The site on this XRE family transcriptional regulator poses a mixed chemical problem: phenylalanines and isoleucines lie among charged side chains and exposed loop backbone. A binder, here a nanobody, has to cover the nonpolar surface while accommodating the polar groups around it.

Target sequence: MAKRLPPIHPGEILREEFLVPFKLTPYAVAAALNVPRTRIERIAREEKPVTADTALRLGKFFKTGAAFWMNIQARFDLETAEDVLAPQIKKITSYEAV

Starting nanobody: EVQLVESGGGLVQPGGSLTLSCAASGFTISGDYMAWYRQAPGKKRELVAGIFSNGAKRYMDSVKGRFTISRDNAKNSVYLQMNSLRAEDTAVYYCATILLTGYYSAYVWGQGTLVTVSS

Structure prediction before any mutation:
Amino acid sequence: MAKRLPPIHPGEILREEFLVPFKLTPYAVAAALNVPRTRIERIAREEKPVTADTALRLGKFFKTGAAFWMNIQARFDLETAEDVLAPQIKKITSYEAV
Amino acid sequence: EVQLVESGGGLVQPGGSLTLSCAASGFTISGDYMAWYRQAPGKKRELVAGIFSNGAKRYMDSVKGRFTISRDNAKNSVYLQMNSLRAEDTAVYYCATILLTGYYSAYVWGQGTLVTVSS
């Protein structure tokens, strides 16, 4: 699957929908959230996932609610894992109920 | 198929008002983030307003107090009420979402609707 579009990381959404439009730095956001600046910097660079702790803080600060961030993260994790696990998943037979 | 269709653009005088509509098909907007963007000639597309699944709204400073985003889940539609329009609001306006309920995530964009503010 060499030509599939990469999944959307929550960091892309943080940068393009929040930081850039409102002229905020990851440093300023981390300060507002009372977390180490590297936590937000690494998410913005797409190096680390959004955890529930960070999602709650971002959800409060940006008024999105935590679910907004967690849903994006969950889709990213699924799409990323599908790329790696496709051969293994193919070997699993679906359970036939009723 | 997933689709967003904007309507309501047109020519309006400064100080006038317009209502833009965005009809979604192929998915239900009640659980999604929806936003309006605009692109003026020779400029980058920019965020105008957004509405989150919890109903919270946000606006860029340039439009705050003049524009209102709203959602009608029964009509599967999002609206942008634009009041006190200015020449600098002239742009193609796009409705967009981040679709998370399909086979994979994707930005979905409408075709755009032109708003011209001119005397």
């Amino acid at each position: 699957m060499a030509k599939r579009l990469p999944p959307i990381h929550p960091g892309e959404i943080l940068r393009e929908e929040f930081l850039v439009p409102f002229k905020l730095t990851p440093y300023a956001v981390a300060a507002a959230l009372n977390v180490p600046r590297t936590r937000i910097e690494r998410i913005a660079r797409e190096e680390k996932p959004v955890t529930a702790d960070t999602a709650l803080r971002l959800g409060k600060f940006f008024k999105t609610g935590a679910a907004f961030w967690m849903n994006i993260q969950a889709r990213f994790d699924l799409e990323t894992a599908e790329d790696v696990l496709a051969p293994q998943i193919k070997k699993i037979t679906s359970y036939e109920a009723v | 198929e997933v689709q967003l269709v904007e309507s309501g653009g047109g020519l309006v005088q400064p100080g006038g008002s317009l209502t833009l509509s965005c009809a979604a098909s192929g998915f239900t907007i009640s659980g999604d983030y929806m936003a309006w963007y605009r692109q003026a000639p020779g400029k980058k597309r920019e965020l105008v307003a957004g509405i989150f699944s919890n109903g919270a709204k946000r606006y860029m400073d340039s439009v705050k107090g003049r524009f209102t985003i709203s959602r009608d889940n029964a009509k599967n539609s999002v609206y942008l009420q634009m009041n006190s329009l200015r020449a600098e609001d002239t742009a193609v306006y796009y409705c967009a979402t981040i679709l998370l309920t399909g086979y994979y995530s994707a930005y979905v964009w409408g075709q755009g609707t032109l708003v011209t503010v001119s005397s």

All structures and binding outcomes described here are computed, and none has been measured experimentally. Residues are numbered sequentially along each chain, not by an antibody scheme, and belong to the nanobody unless assigned to the target. Each variant is made from and compared with the baseline, the best design so far.

## Variant 1: R58F and Y107S

R58 in CDR2 forms a salt bridge with target E17, hydrogen-bonds to its backbone and lies against target F18 and F22. Y107 in CDR3 also hydrogen-bonds to that glutamate and touches target I8 and I13. With R58F and Y107S, predicted binding is greatly reduced. No reliable pose emerges; removing two partners of the glutamate is a plausible cause.

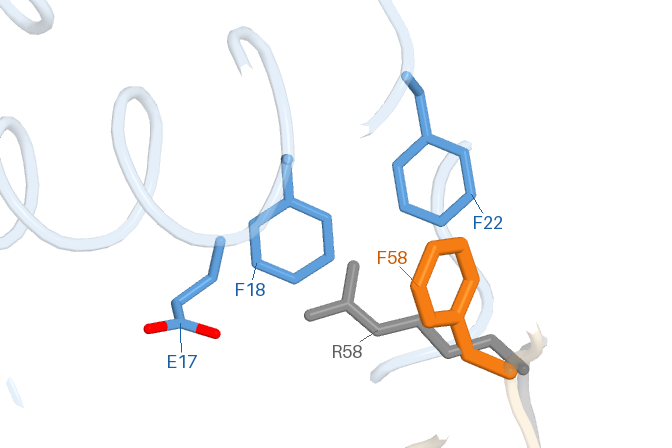
R58F overlaid on the earlier pose, with the old side chain gray, the new one orange and target E17, F18 and F22 blue. Dashes in these pictures mark polar contacts in a single prediction; the text follows the consensus of the predictions, so the two can differ.

## Variant 2: N54Y

N54Y replaces a CDR2 asparagine that hydrogen-bonds to the backbone of target K63 and T64. The variant is predicted to bind worse. Its placement is uncertain, but tyrosine is probably too long to reproduce those bonds.

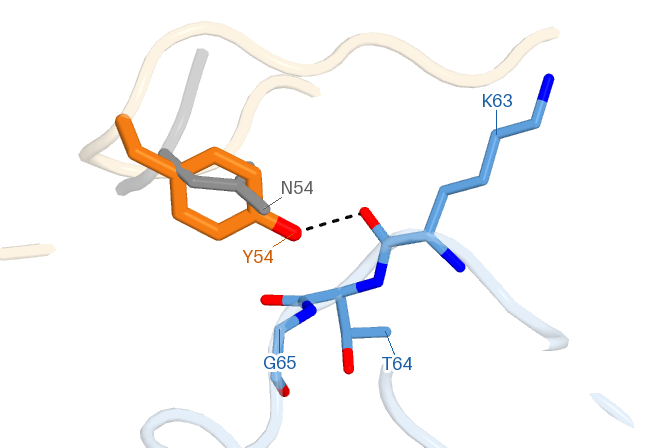
N54Y beside target K63, T64 and G65.

## Variant 3: F52L

F52 in CDR2 rests against target F18, T64 and F68. With F52L, the modelled interface deteriorates sharply. The nanobody has no dependable pose, suggesting that a smaller hydrophobic group cannot stand in for the ring.

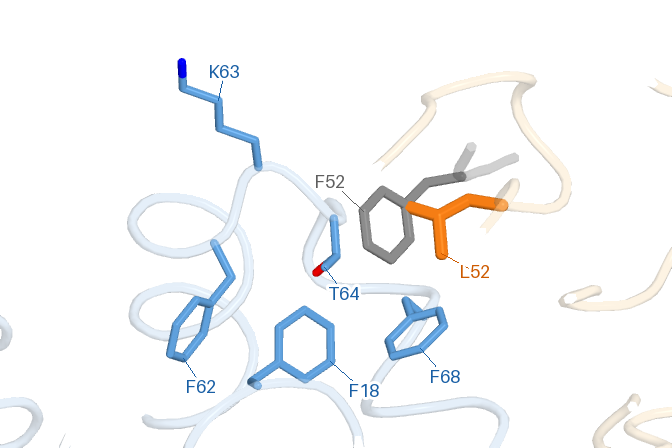
F52L with target F18, F62, K63, T64 and F68.

## Variant 4: F52P

F52P puts proline in place of the same ring, next to target F18 and F68. By the model, this variant is far less likely to bind. Its contacts are unresolved; proline removes the aromatic surface and may also distort the backbone.

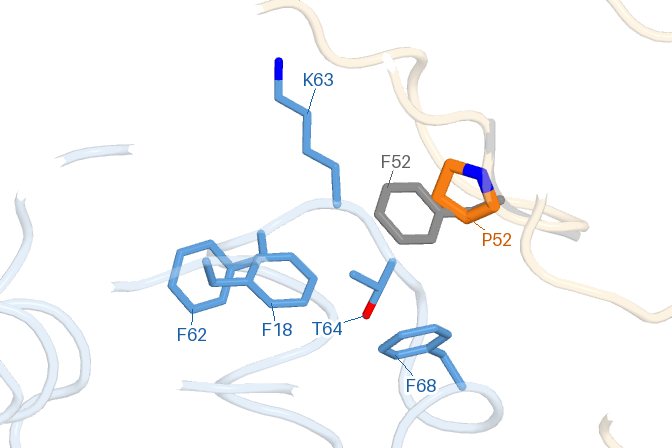
F52P overlaid on the earlier pose, with target F18, F62, K63, T64 and F68.

## Variant 5: F52M and Y103W

F52M offers those target phenylalanines a flexible side chain, while Y103W enlarges a CDR3 residue whose backbone hydrogen-bonds to target R75. Predicted binding is reduced, and the pose is uncertain. Loss of the F52 ring would fit the earlier results, although neither mutation is isolated.

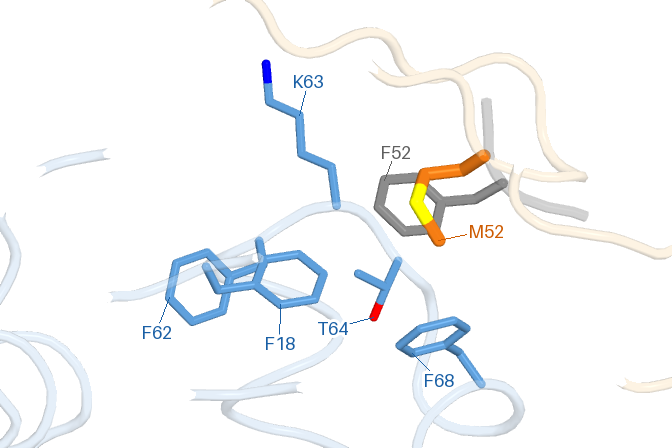
F52M amid target F18, F62, K63, T64 and F68.

## Variant 6: Y33V

Y33V shortens the CDR1 residue that leans on target F68. The variant is predicted to bind much worse. It cannot be placed with confidence, but valine probably falls short of the target ring.

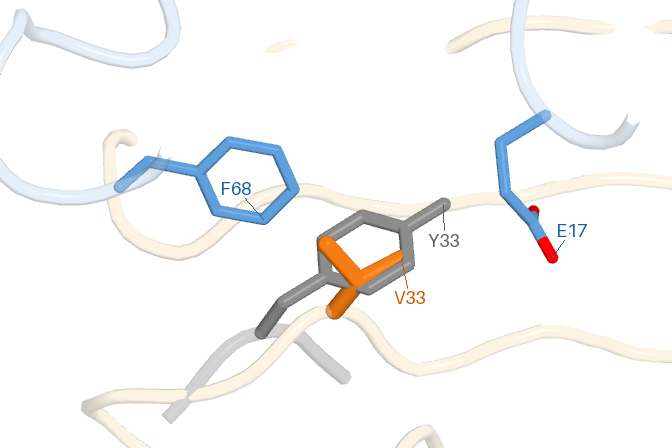
Y33V near target E17 and F68.

## Variant 7: Y103H

Y103H alters the residue whose backbone bonds to target R75. Predicted binding is essentially unchanged, and the starting design remains the baseline. H103 only grazes target R75, E79 and E82, while Y104 gains contact with target R4, so the tyrosine at 103 appears dispensable.

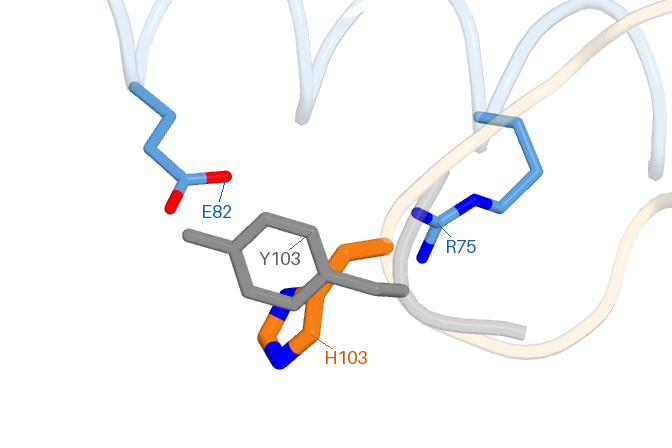
Y103H with target R75 and E82.

## Variant 8: G102E

G102E adds an acidic side chain to a CDR3 glycine in marginal contact with target R75. The modelled interface improves, and G102E joins the baseline. E102 hydrogen-bonds to that arginine through its own backbone, and Y107 switches its hydrogen bond from target E17 to target E12. A less flexible loop or favorable charge may contribute, though no salt bridge appears.

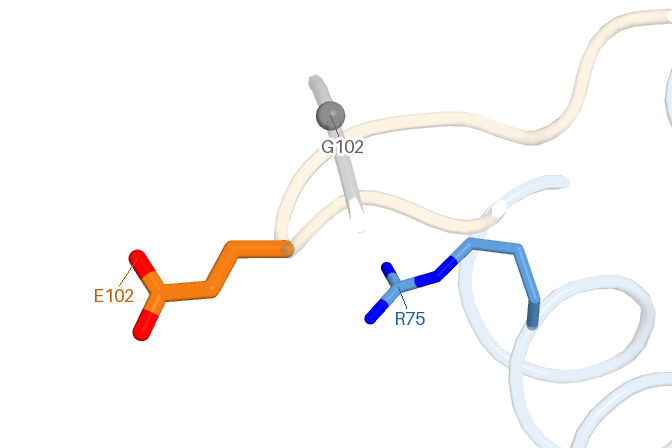
G102E beside target R75, with the old binder overlaid on the new pose.

## Variant 9: L100V

L100V trims a CDR3 leucine lying across target N71, I72 and R75. Predicted binding stays about level, and the mutation is not retained. Of the three, V100 keeps only the arginine. S105 loses its hydrogen bond to target E79 while Y107 returns to target E17, so gains and losses may cancel.

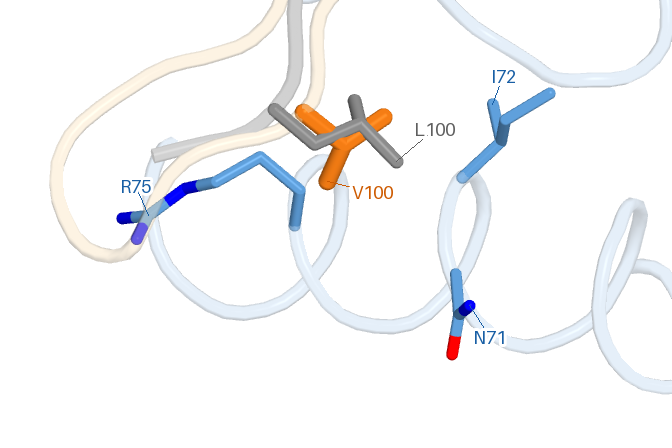
L100V against target N71, I72 and R75.

## Variant 10: L100N

L100N substitutes an amide for the leucine on target N71, I72 and R75. Predicted binding is strongly reduced. N100 still touches the arginine and hydrogen-bonds to the target N71 backbone, but S105 loses its bonds to target I8 and E79. Since valine is tolerated, polarity is a likelier problem than size.

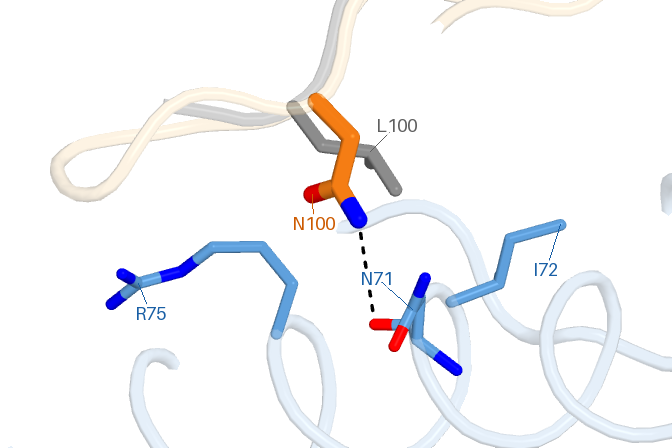
L100N against target N71, I72 and R75.

## Variant 11: N54D and L100Y

N54D places a charge on the residue bonded to the target K63 backbone, and L100Y enlarges the one on target N71, I72 and R75. The model finds binding far less likely and settles on no clear pose. Aspartate lacks the amide's hydrogen-bond donor and tyrosine may crowd the target helix; either could be responsible.

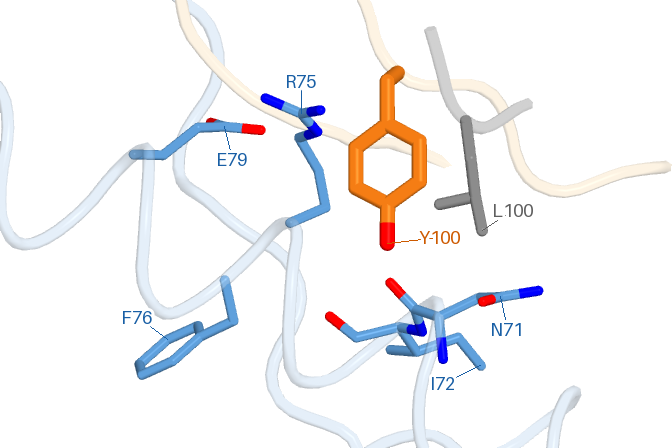
L100Y overlaid on the earlier pose, with target N71, I72, R75, F76 and E79.

## Variant 12: D32N and L100V

D32N neutralizes a CDR1 residue with no lasting target contact, and L100V again shortens the leucine on target N71, I72 and R75. Predicted binding is improved, and both mutations are carried forward. V100 touches target R75, Y107 regains its bond to target E17, and N32 stays off the interface. L100V alone is neutral, which points to D32N or the combination, but the contacts do not explain the gain.

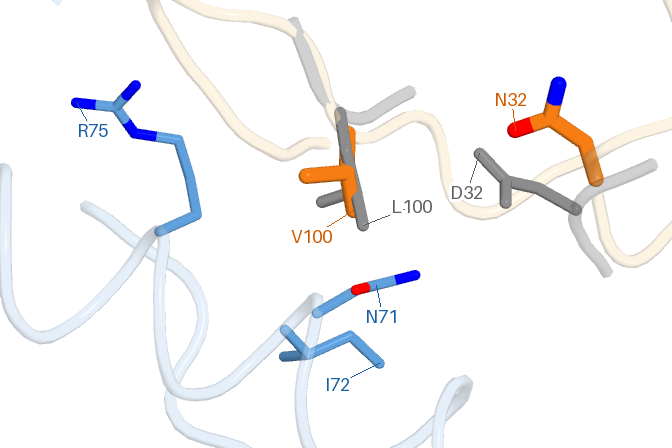
L100V and D32N, with target N71, I72 and R75.

## Variant 13: N54K and E102W

N54K replaces the amide bonded to the target K63 backbone, and E102W the glutamate whose backbone meets target R75. The modelled interface deteriorates markedly. W102 preserves its backbone bond, whereas K54 finds no stable partner. The lost bond at 54 may be the cause, as may a more positive binder facing two basic target residues.

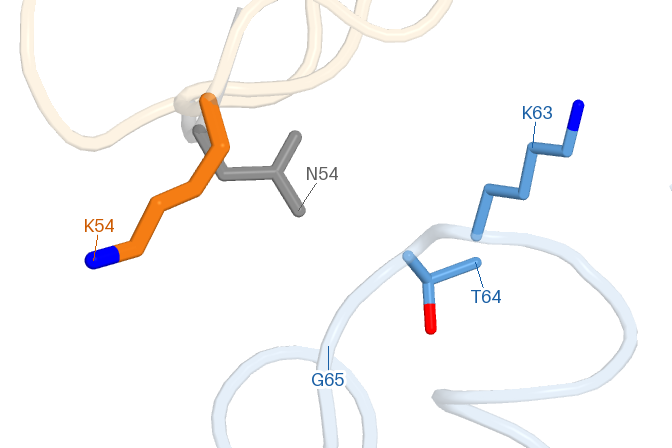
N54K beside target K63, T64 and G65.

## Variant 14: Y104W

Y104W enlarges a CDR3 ring that only brushes target R75 and E79. The variant is predicted to bind about as well as the baseline, which stands. V100 picks up target I72, but W104 remains peripheral, probably explaining the tolerance.

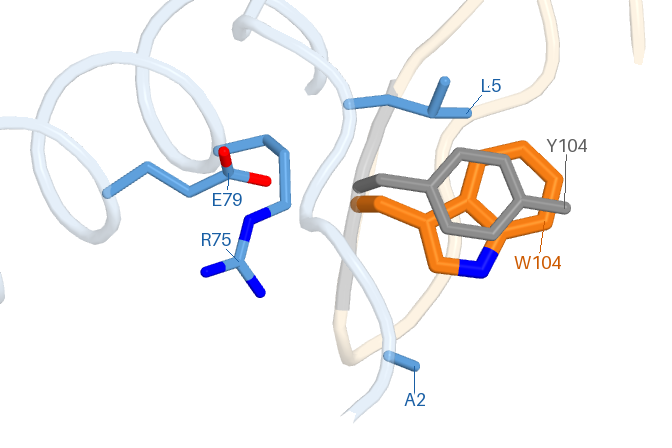
Y104W with target A2, L5, R75 and E79.

## Variant 15: Y33M

Y33M exchanges the ring on target F68 for a flexible chain. Predicted binding is reduced. M33 still reaches that phenylalanine, although framework Y37 no longer rests against target E17. Methionine seems to replace part of the ring's packing, more than valine can.

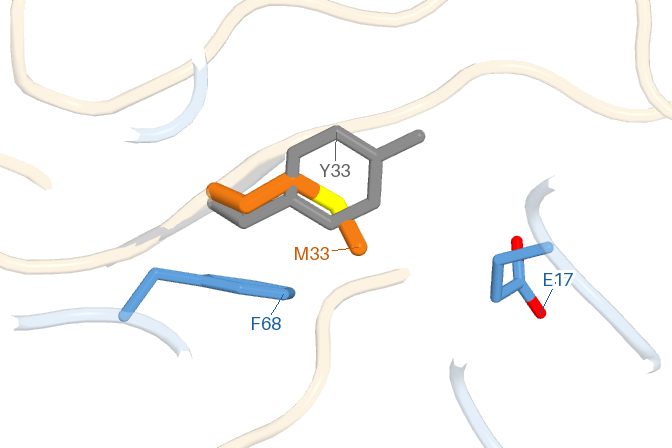
Y33M near target E17 and F68.

## Variant 16: Y107N

Y107N removes a tyrosine that now covers target I8, I13 and E17 and hydrogen-bonds to the last. Binding becomes much less likely, by the model. N107 barely reaches target I8, E12 and I13, and is presumably too short to supply either the packing or the bond.

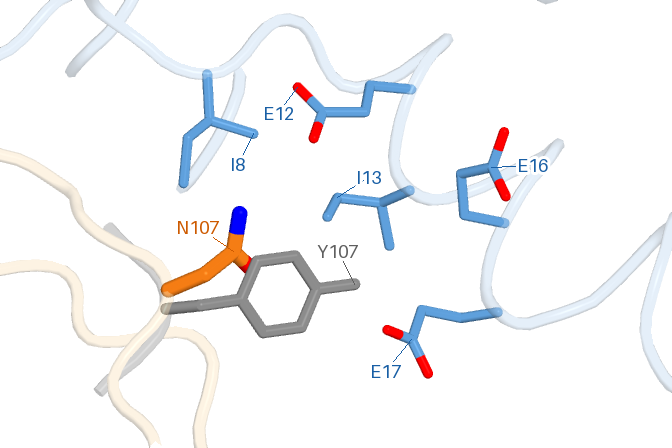
Y107N with target I8, E12, I13, E16 and E17.

## Variant 17: R58Y

R58Y replaces the arginine that pairs with target E17 and lies along target F18 and F22. The variant is predicted to bind far worse. Y58 touches target F22 and F62 and bonds to the latter's backbone, but Y107 loses its bond to target E17 and Y33 leaves target F68. The salt bridge may therefore help position the wider interface.

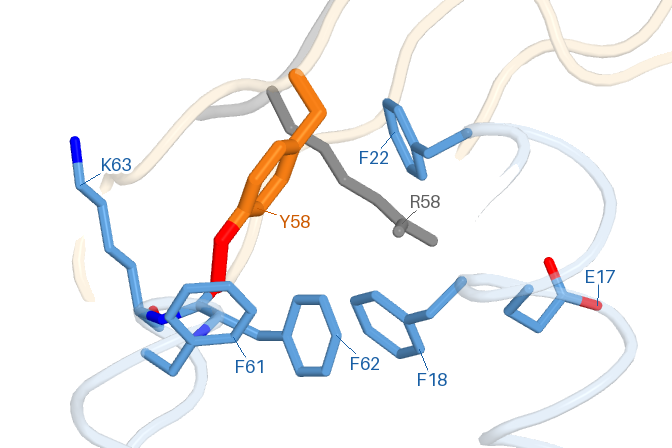
R58Y with target E17, F18, F22, F61, F62 and K63.

## Variant 18: I29V

I29V removes one carbon from a CDR1 residue without persistent target contact. Predicted binding is improved, and the mutation is kept. V29 also stays clear of the target, while V100 gains contact with target I72. An indirect effect on loop packing is possible, but the contacts do not establish one.

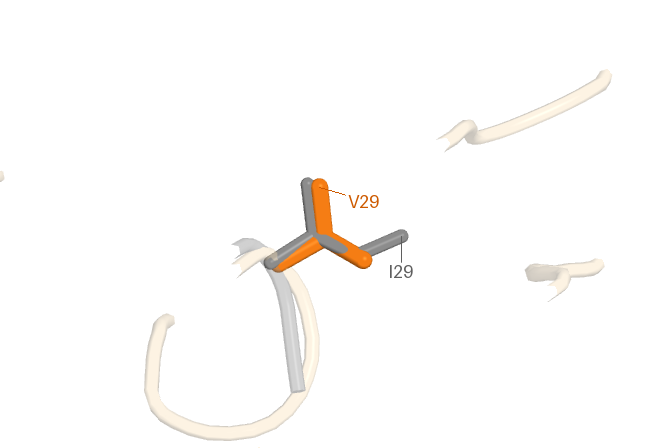
I29V, with no target residue near enough to draw.

## The final design and what the target favors

The best design carries I29V, D32N, L100V and G102E. It has a confidently modelled interface and is predicted to bind far better than the starting nanobody.

Final sequence: EVQLVESGGGLVQPGGSLTLSCAASGFTVSGNYMAWYRQAPGKKRELVAGIFSNGAKRYMDSVKGRFTISRDNAKNSVYLQMNSLRAEDTAVYYCATILVTEYYSAYVWGQGTLVTVSS

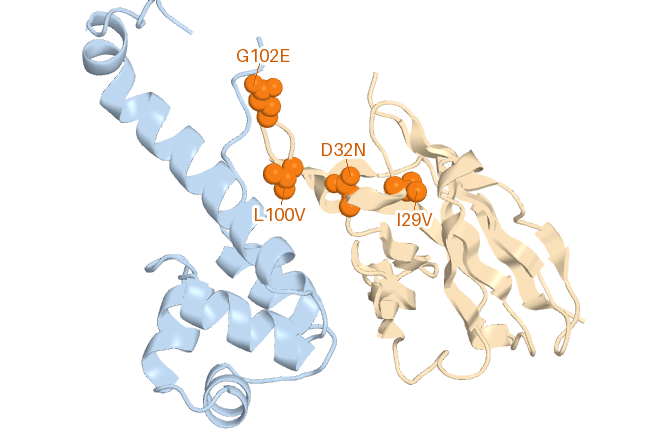
The final complex, with the target pale blue, the binder pale orange and side chains that differ from the start as orange spheres.

The predictions favor aromatic rings at binder positions 33 and 52 against the target's phenylalanines, asparagine at 54 for the target's loop backbone, and arginine at 58 with tyrosine at 107 around target E17. Along the helix bearing target R75, they favor an aliphatic residue at binder position 100 and glutamate over glycine at 102.

Binder positions 103 and 104 tolerate the ring swaps tested singly, and conservative CDR1 mutations outside the interface can improve predicted binding. The predictions argue against removing the rings at 33, 52 or 107, trading R58 for an aromatic residue, enlarging N54, or placing a polar side chain at 100.